The target is homogentisate 1,2-dioxygenase from Acidilobus. Its binding site is a set of beta strands rich in hydrophobic side chains, bordered by loops and charged residues.

Target sequence: MGGTSPPLGGGQISQKASPFRAGRRSEVFYGQGISVEVSRRRQGLPFMHRNMDADELIIRVSGWAKWETETGNFEVRARDAILIPRGIAHRPAEVNDDYLAVELKVSSTKLMPRTS

Starting nanobody (VHH): QVQLVESGGGPVEAGGSLRLSCAASGRTSSLIVMAWFRQAPGKEREFLSVLYWESGDTSIADSVKGRFTMSRDPAKITVYLQMNGLKPEDTAVYYCAAQAGVYVGSTPRASVYNDWGQGTQVTVSS

A model of the two together, with the target as the first chain:
């Protein structure tokens, strides 16, 4: 199954970079069909993109983001999550300086929300 | 996107029961959740219940737990709100809402829903 994430090998979870390093994105864990990144942003992105290979689950640690997607626009606050299935165009159109998120990209299965 | 039409509202005696329906149409293949809210005059919209379309799982607000239940008919792409033990304080316009395509996981918050019905009035007489 094609994807941009490193494949999971049994117990092959490694941390490539400190999750708090300055910069846009750091992959902190990877496995078969799963990657986990920590992202910081100071501004939104100017264009939408699609991930055709993986679902993106973005969990907000701090700050806020106004997401523009082809199915609607959503403000996502700290402790919220946004699930963007593969193929859906999206971008974080606006963010504040306090933006910090954990991003999961999952190609090994289809993520579905459940009751909380 | 997804069009939602509520029905089944009307006058009802205190202690009575009523079942609301919300039929979805349009791009329903991307439906993720459907929810019920209500709004009494001069009040904010109040979350009542959410149904996760793929699993059929539901969650219901504490304020109506034990009296209201949510269900679906997947063949009709319709959700229901069964309301029992109705009280005058349940008088409100009842709204159906949906998320399709993208899911935002703060489902009691009305602002995360981008498809809404026009509402159906429920009036509970004492």
């Amino acid at each position: 199954m094609g994807g941009t994430s490193p494949p999971l090998g049994g117990g092959q979870i490694s941390q490539k970079a400190s999750p708090f390093r300055a910069g846009r994105r750091s992959e902190v864990f990877y496995g078969q069909g799963i990657s986990v990144e920590v992202s910081r942003r100071r501004q939104g992105l100017p264009f939408m993109h699609r991930n055709m290979d993986a679902d993106e689950l973005i969990i907000r640690v701090s700050g806020w983001a106004k997401w523009e997607t082809e199915t609607g626009n959503f403000e996502v606050r700290a402790r919220d999550a946004i699930l963007i299935p593969r193929g859906i165009a999206h971008r974080p159109a606006e963010v504040n300086d306090d933006y910090l998120a954990v991003e999961l990209k999952v190609s090994s299965t289809k993520l579905m929300p459940r009751t909380s | 996107q997804v069009q939602l039409v509520e029905s089944g509202g009307g006058p009802v005696e205190a202690g009575g029961s009523l079942r609301l329906s919300c039929a979805a149409s349009g791009r329903t293949s991307s439906l993720i959740v459907m929810a019920w809210f209500r709004q009494a005059p001069g009040k904010e919209r109040e979350f009542l219940s959410v149904l996760y379309w793929e699993s059929g799982d539901t969650s219901i607000a504490d304020s109506v737990k034990g009296r209201f239940t949510m269900s679906r008919d997947p063949a009709k792409i319709t959700v229901y709100l069964q309301m029992n033990g109705l009280k005058p304080e349940d008088t409100a316009v009842y709204y159906c809402a949906a998320q399709a395509g993208v899911y935002v996981g703060s489902t009691p918050r009305a602002s995360v829903y981008n498809d809404w019905g026009q509402g159906t009035q429920v009036t509970v007489s004492s």

Numbering runs sequentially along each chain, without an antibody scheme. All structures and binding effects described here are computed, and none is measured.

The binder's CDR3 loop forms backbone hydrogen bonds with target Ala81 and Leu83 and covers the patch around target Phe74. Its CDR2 rests on target Met112 to Thr115. Each mutant is built from and compared with the reference, the best design so far.

## Position 103

What happens on swapping binder tyrosine 103 to leucine?

Result: The mutant ranks worse. This CDR3 residue keeps its backbone hydrogen bond to target Leu83 and its contact with target Pro113, but stops packing against Leu83. Binder Ile32 also loses touch with Pro113. The larger ring probably spans this surface better.

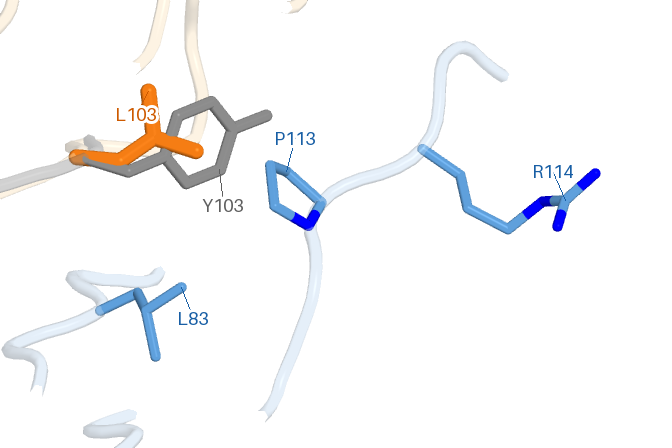
Tyrosine 103 to leucine, with the old side chain gray, the new one orange, and target Leu83, Pro113 and Arg114 blue. The close-ups each come from a single predicted structure, whose polar contacts are dashed; the discussion ignores those that don't recur across predictions.

## Positions 52, 57, 59 and 109

What about tyrosine 52 to leucine, aspartate 57 to tyrosine, serine 59 to proline and arginine 109 to lysine?

Result: The modelled interaction gets far weaker, and no reliable complex emerges. In the reference, binder Tyr52 lies against target Pro113 to Thr115, while binder Asp57 and Arg109 form salt bridges with target Arg114 and Asp80, respectively. No single swap can be blamed.

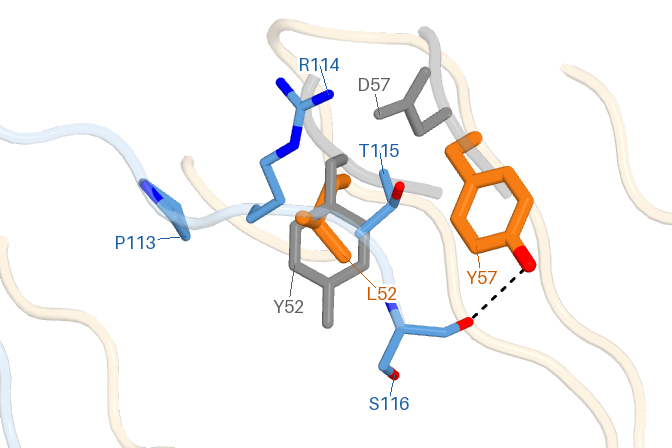
Tyrosine 52 to leucine and aspartate 57 to tyrosine, beside target Pro113 to Ser116.

## Positions 52, 58, 103 and 109

How do tyrosine 52 to aspartate, threonine 58 to alanine, tyrosine 103 to arginine and arginine 109 to glycine fare?

Result: Together they are predicted to be highly damaging, leaving the binder's placement uncertain. Both rings touching target Pro113 become charged groups, and glycine cannot bridge to target Asp80. Any of these changes could contribute.

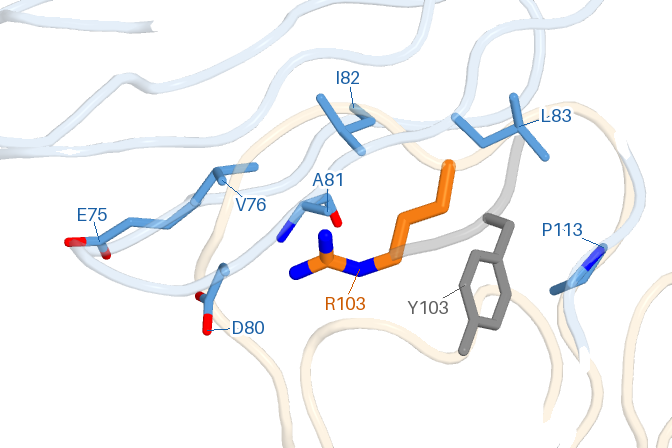
Tyrosine 103 to arginine, overlaid on the reference pose near target Leu83 and Pro113.

## Position 109

What does arginine 109 to tryptophan do alone?

Result: It is predicted to destabilize the complex greatly, with no dependable binding geometry. The binder's arginine packs against target Arg77 despite their like charges, and pairs with target Asp80. Losing that salt bridge, adding a bulky ring, or both may be responsible.

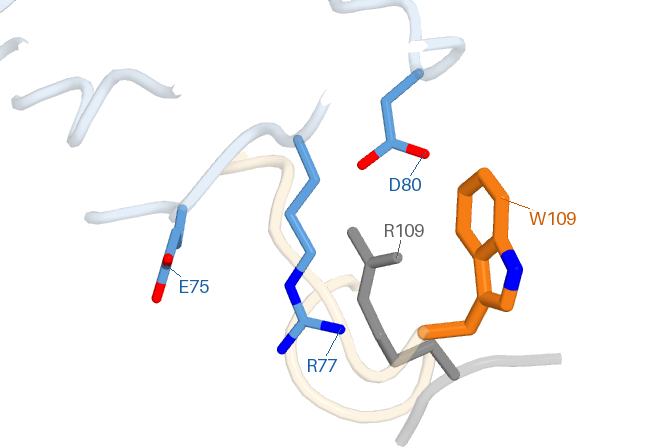
Arginine 109 to tryptophan, overlaid on the reference pose near target Glu75, Arg77 and Asp80.

## Position 102

How does valine 102 to tyrosine compare?

Result: This mutant is expected to be a stronger binder and becomes the reference. Valine touches target Thr69, Phe74, Ile82 and Ile84, whereas tyrosine lies against Thr71 and Phe74. Binder Gly101 and Ser106 gain hydrogen bonds to target Thr71 and Asp80, respectively, while binder Asn114 loses its bond to Thr71. The benefit may come from this wider CDR3 adjustment.

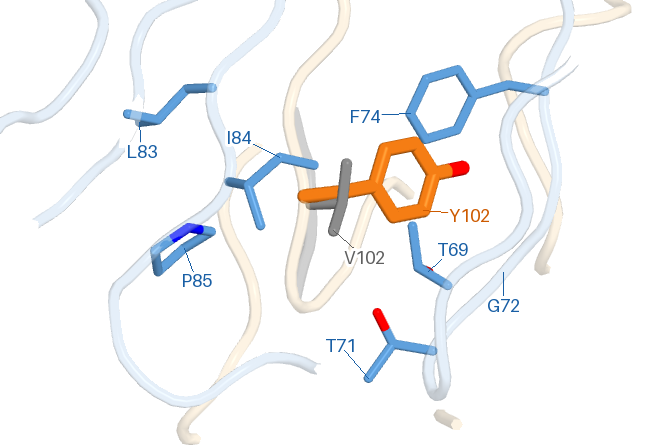
Valine 102 to tyrosine, near target Thr69, Thr71, Phe74 and Ile84.

## Position 105

What follows from glycine 105 to leucine?

Result: The modelled interaction gets stronger, and leucine is carried forward. Either residue makes the same backbone hydrogen bond with target Ala81. Binder Arg27, Ile32 and Ser106 gain packing, but the salt bridge from binder Asp57 to target Arg114 disappears, as do some CDR3 contacts with target Thr71. These mixed changes do not clearly explain the gain.

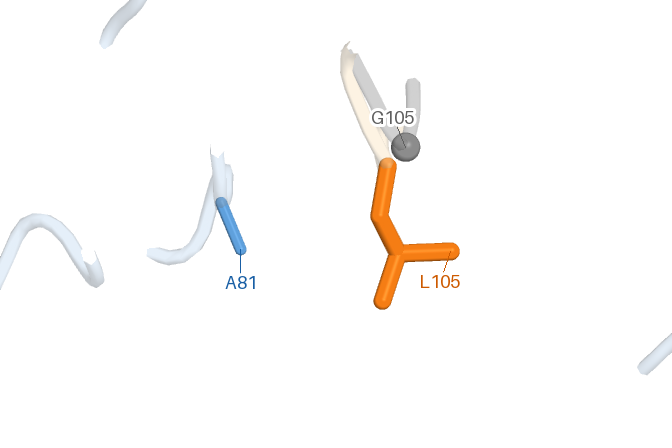
Glycine 105 to leucine, beside target Ala81.

## Position 100

What is the effect of alanine 100 to proline?

Result: The mutant is expected to be a weaker binder. The backbone hydrogen bond from this CDR3 position to target Thr71 persists, so the contacts leave the decline unexplained.

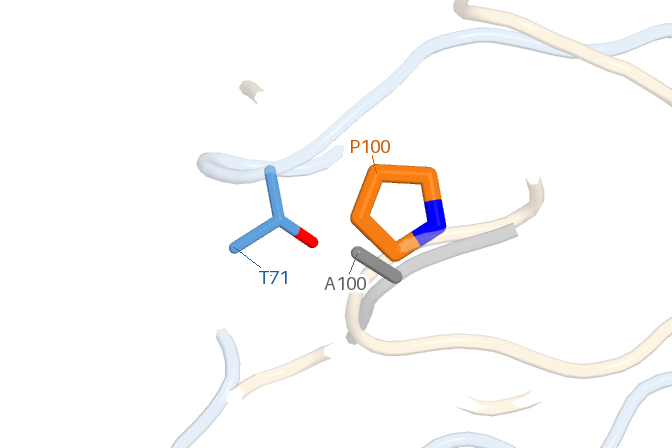
Alanine 100 to proline, beside target Thr71.

## Position 104

How does the complex respond to valine 104 to isoleucine?

Result: The modelled interaction gets much weaker. Isoleucine keeps target Phe74 and Val76 and also reaches Ile82, but binder Arg27, Tyr102 and Ser106 lose packing against target Thr71, Gly72 and Asp80, respectively. In this version of the loop, the extra bulk may displace other residues.

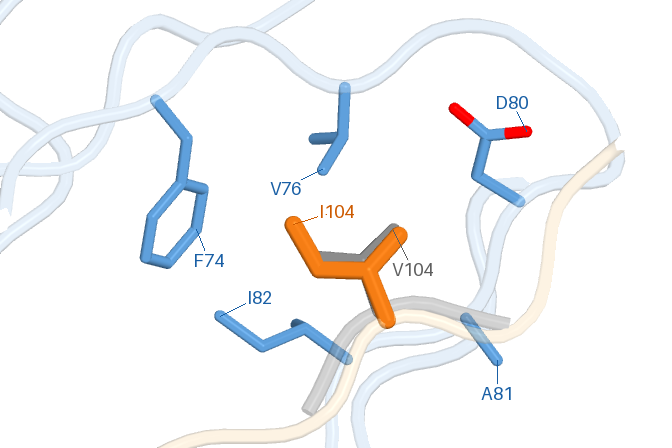
Valine 104 to isoleucine, near target Phe74, Val76 and Ile82.

## Positions 32, 103, 104 and 114

What about isoleucine 32 to tyrosine, tyrosine 103 to methionine, valine 104 to isoleucine and asparagine 114 to glutamine?

Result: The combination ranks far worse. Binder Tyr32 adds contact with target Leu83, Met103 preserves the old tyrosine's contacts, and Gln114 still hydrogen-bonds to target Asn73. Binder Arg27 and Tyr102 lose packing, as with Ile104 alone, and binder Ser111 loses its backbone bond to target Glu75. Ile104 is a plausible contributor, though not isolated here.

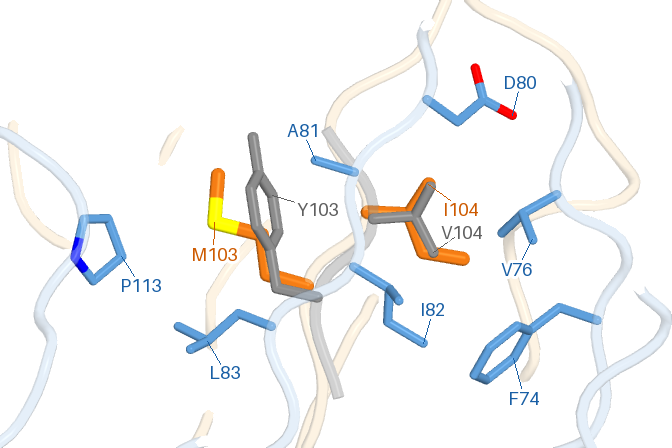
Valine 104 to isoleucine and tyrosine 103 to methionine, near target Phe74, Ile82, Leu83 and Pro113.

## Position 112

What does valine 112 to threonine do?

Result: The swap is predicted to be tolerated, ranking about level, and is not kept. Both side chains only graze target Phe74 and Glu75, which may be why added polarity matters little. Binder Arg109 loses a hydrogen bond to the Glu75 backbone without evident cost.

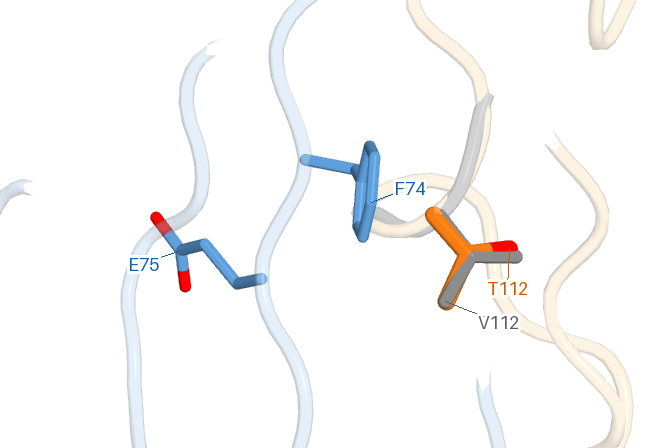
Valine 112 to threonine, beside target Phe74 and Glu75.

## Positions 32, 100, 102 and 104

How do isoleucine 32 to threonine, alanine 100 to proline, tyrosine 102 to valine and valine 104 to isoleucine fare?

Result: They are predicted to stabilize the complex, and all enter the reference. Binder Val102 regains target Ile82 and Ile84, Ile104 reaches target Ile82, and Pro100 packs against target Thr71 and Phe74. Binder Gln99 and Asn114 also close onto Phe74, while Thr32 gives up target Pro85 and Pro113.

Pro100 and Ile104 each rank worse alongside Tyr102, so their effect appears to depend on their surroundings. The smaller valine may make room for them, although no swap can be credited alone.

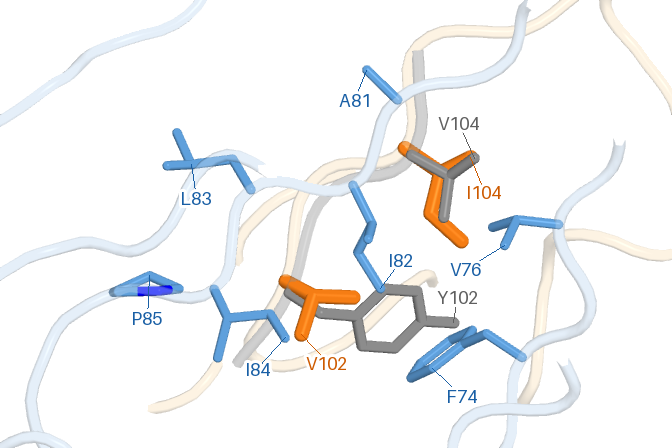
Tyrosine 102 to valine and valine 104 to isoleucine, near target Phe74, Val76, Ile82 and Ile84.

## Position 101

What happens with glycine 101 to glutamine?

Result: A much weaker binder is expected. Glycine scarcely meets the target, whereas glutamine hydrogen-bonds to target Thr71 and touches Ile88. However, binder Pro100 loses its backbone bond to Thr71. Despite the added contacts, this part of CDR3 may need glycine's small size or backbone freedom.

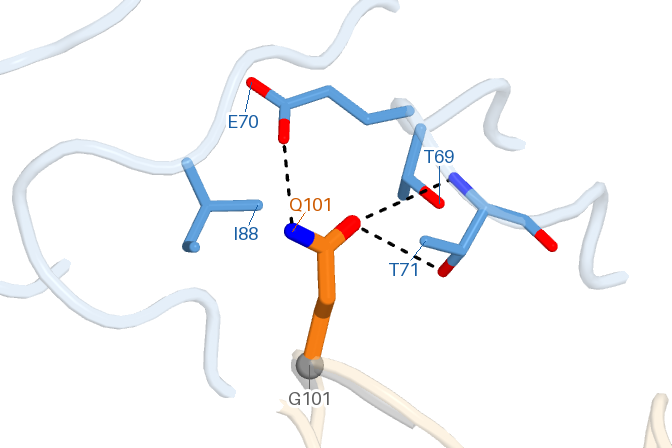
Glycine 101 to glutamine, near target Thr71 and Ile88.

## Position 32

How does threonine 32 to phenylalanine compare?

Result: It ranks worse. Threonine at this CDR1 position has no lasting target contact, while phenylalanine reaches target Pro85. That added contact does not account for the decline.

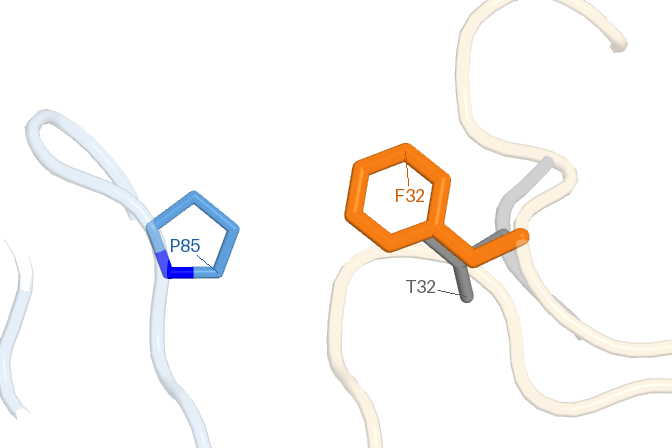
Threonine 32 to phenylalanine, beside target Pro85.

## Position 27

What follows from arginine 27 to tyrosine?

Result: The modelled interaction is essentially unchanged, and the reference keeps arginine. Tyrosine gives up a salt bridge to target Glu70 and finds no stable replacement, suggesting that this CDR1 charge pair contributes little.

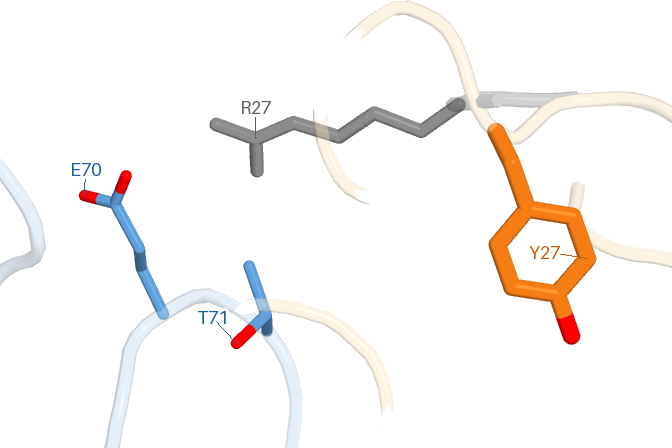
Arginine 27 to tyrosine, near target Glu70 and Thr71.

## Positions 103, 104, 111 and 114

What about tyrosine 103 to leucine, isoleucine 104 to valine, serine 111 to aspartate and asparagine 114 to glycine?

Result: The set is predicted to be severely damaging, and the binder cannot be placed reliably. The swaps trim side chains that cover target Leu83, Ile82 and Phe74, and add a charge near target Arg77. Lost packing is a possible cause.

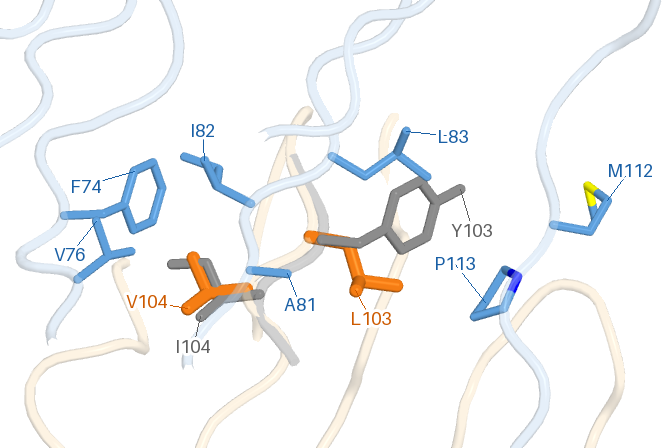
Tyrosine 103 to leucine and isoleucine 104 to valine, near target Phe74, Ile82, Leu83 and Pro113.

## Positions 101, 102, 112 and 114

How do glycine 101 to proline, valine 102 to alanine, valine 112 to alanine and asparagine 114 to glycine fare?

Result: The mutant ranks far worse and yields no trustworthy complex. Proline restricts a formerly flexible backbone, while binder Ala102 and Gly114 offer less to cover target Phe74. Either effect could matter, but they cannot be separated.

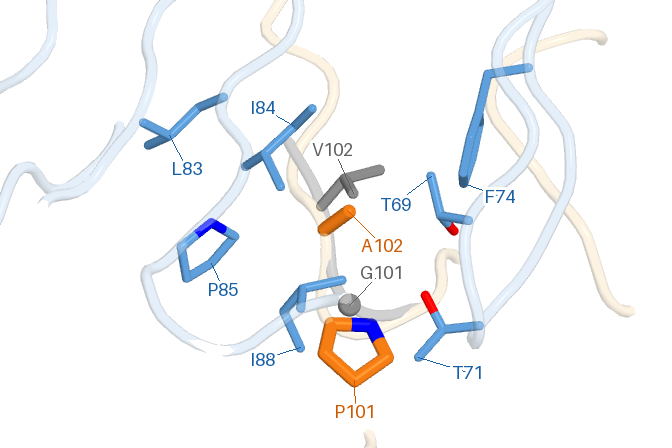
Valine 102 to alanine and glycine 101 to proline, near target Thr71, Phe74 and Ile84.

## The best design

The best design ranks far better than the start and has a confidently predicted interface. It carries isoleucine 32 to threonine, alanine 100 to proline, valine 104 to isoleucine and glycine 105 to leucine, with position 102 back at valine.

Final sequence: QVQLVESGGGPVEAGGSLRLSCAASGRTSSLTVMAWFRQAPGKEREFLSVLYWESGDTSIADSVKGRFTMSRDPAKITVYLQMNGLKPEDTAVYYCAAQPGVYILSTPRASVYNDWGQGTQVTVSS

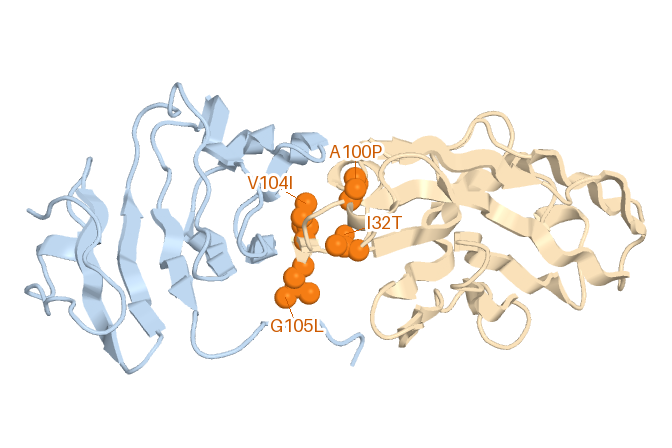
The final complex, with the target pale blue, the binder pale orange and side chains that differ from the start as orange spheres.

## What does this target want from a binder?

The predictions favor a CDR3 whose backbone pairs with target Leu83 and Ala81 through positions 103 and 105, with tyrosine preferred at 103 and leucine at 105. Binder Pro100, Val102 and Ile104, favored as a set alongside Thr32, cover the hydrophobic patch of target Phe74, Val76, Ile82 and Ile84. Around them, binder Arg109 supplies a positive charge for target Asp80. Binder Tyr52 lies on the target's Pro113 loop and binder Asn114 bonds to the target's Asn73 backbone, although neither is tested alone.

Binder positions 27 and 112 appear more forgiving. The predictions argue against replacing Gly101, or placing tryptophan at 109, phenylalanine at 32, or isoleucine at 104 alongside Tyr102. They favor side chains that fit together across the loop, since an added contact alone does not ensure a better design.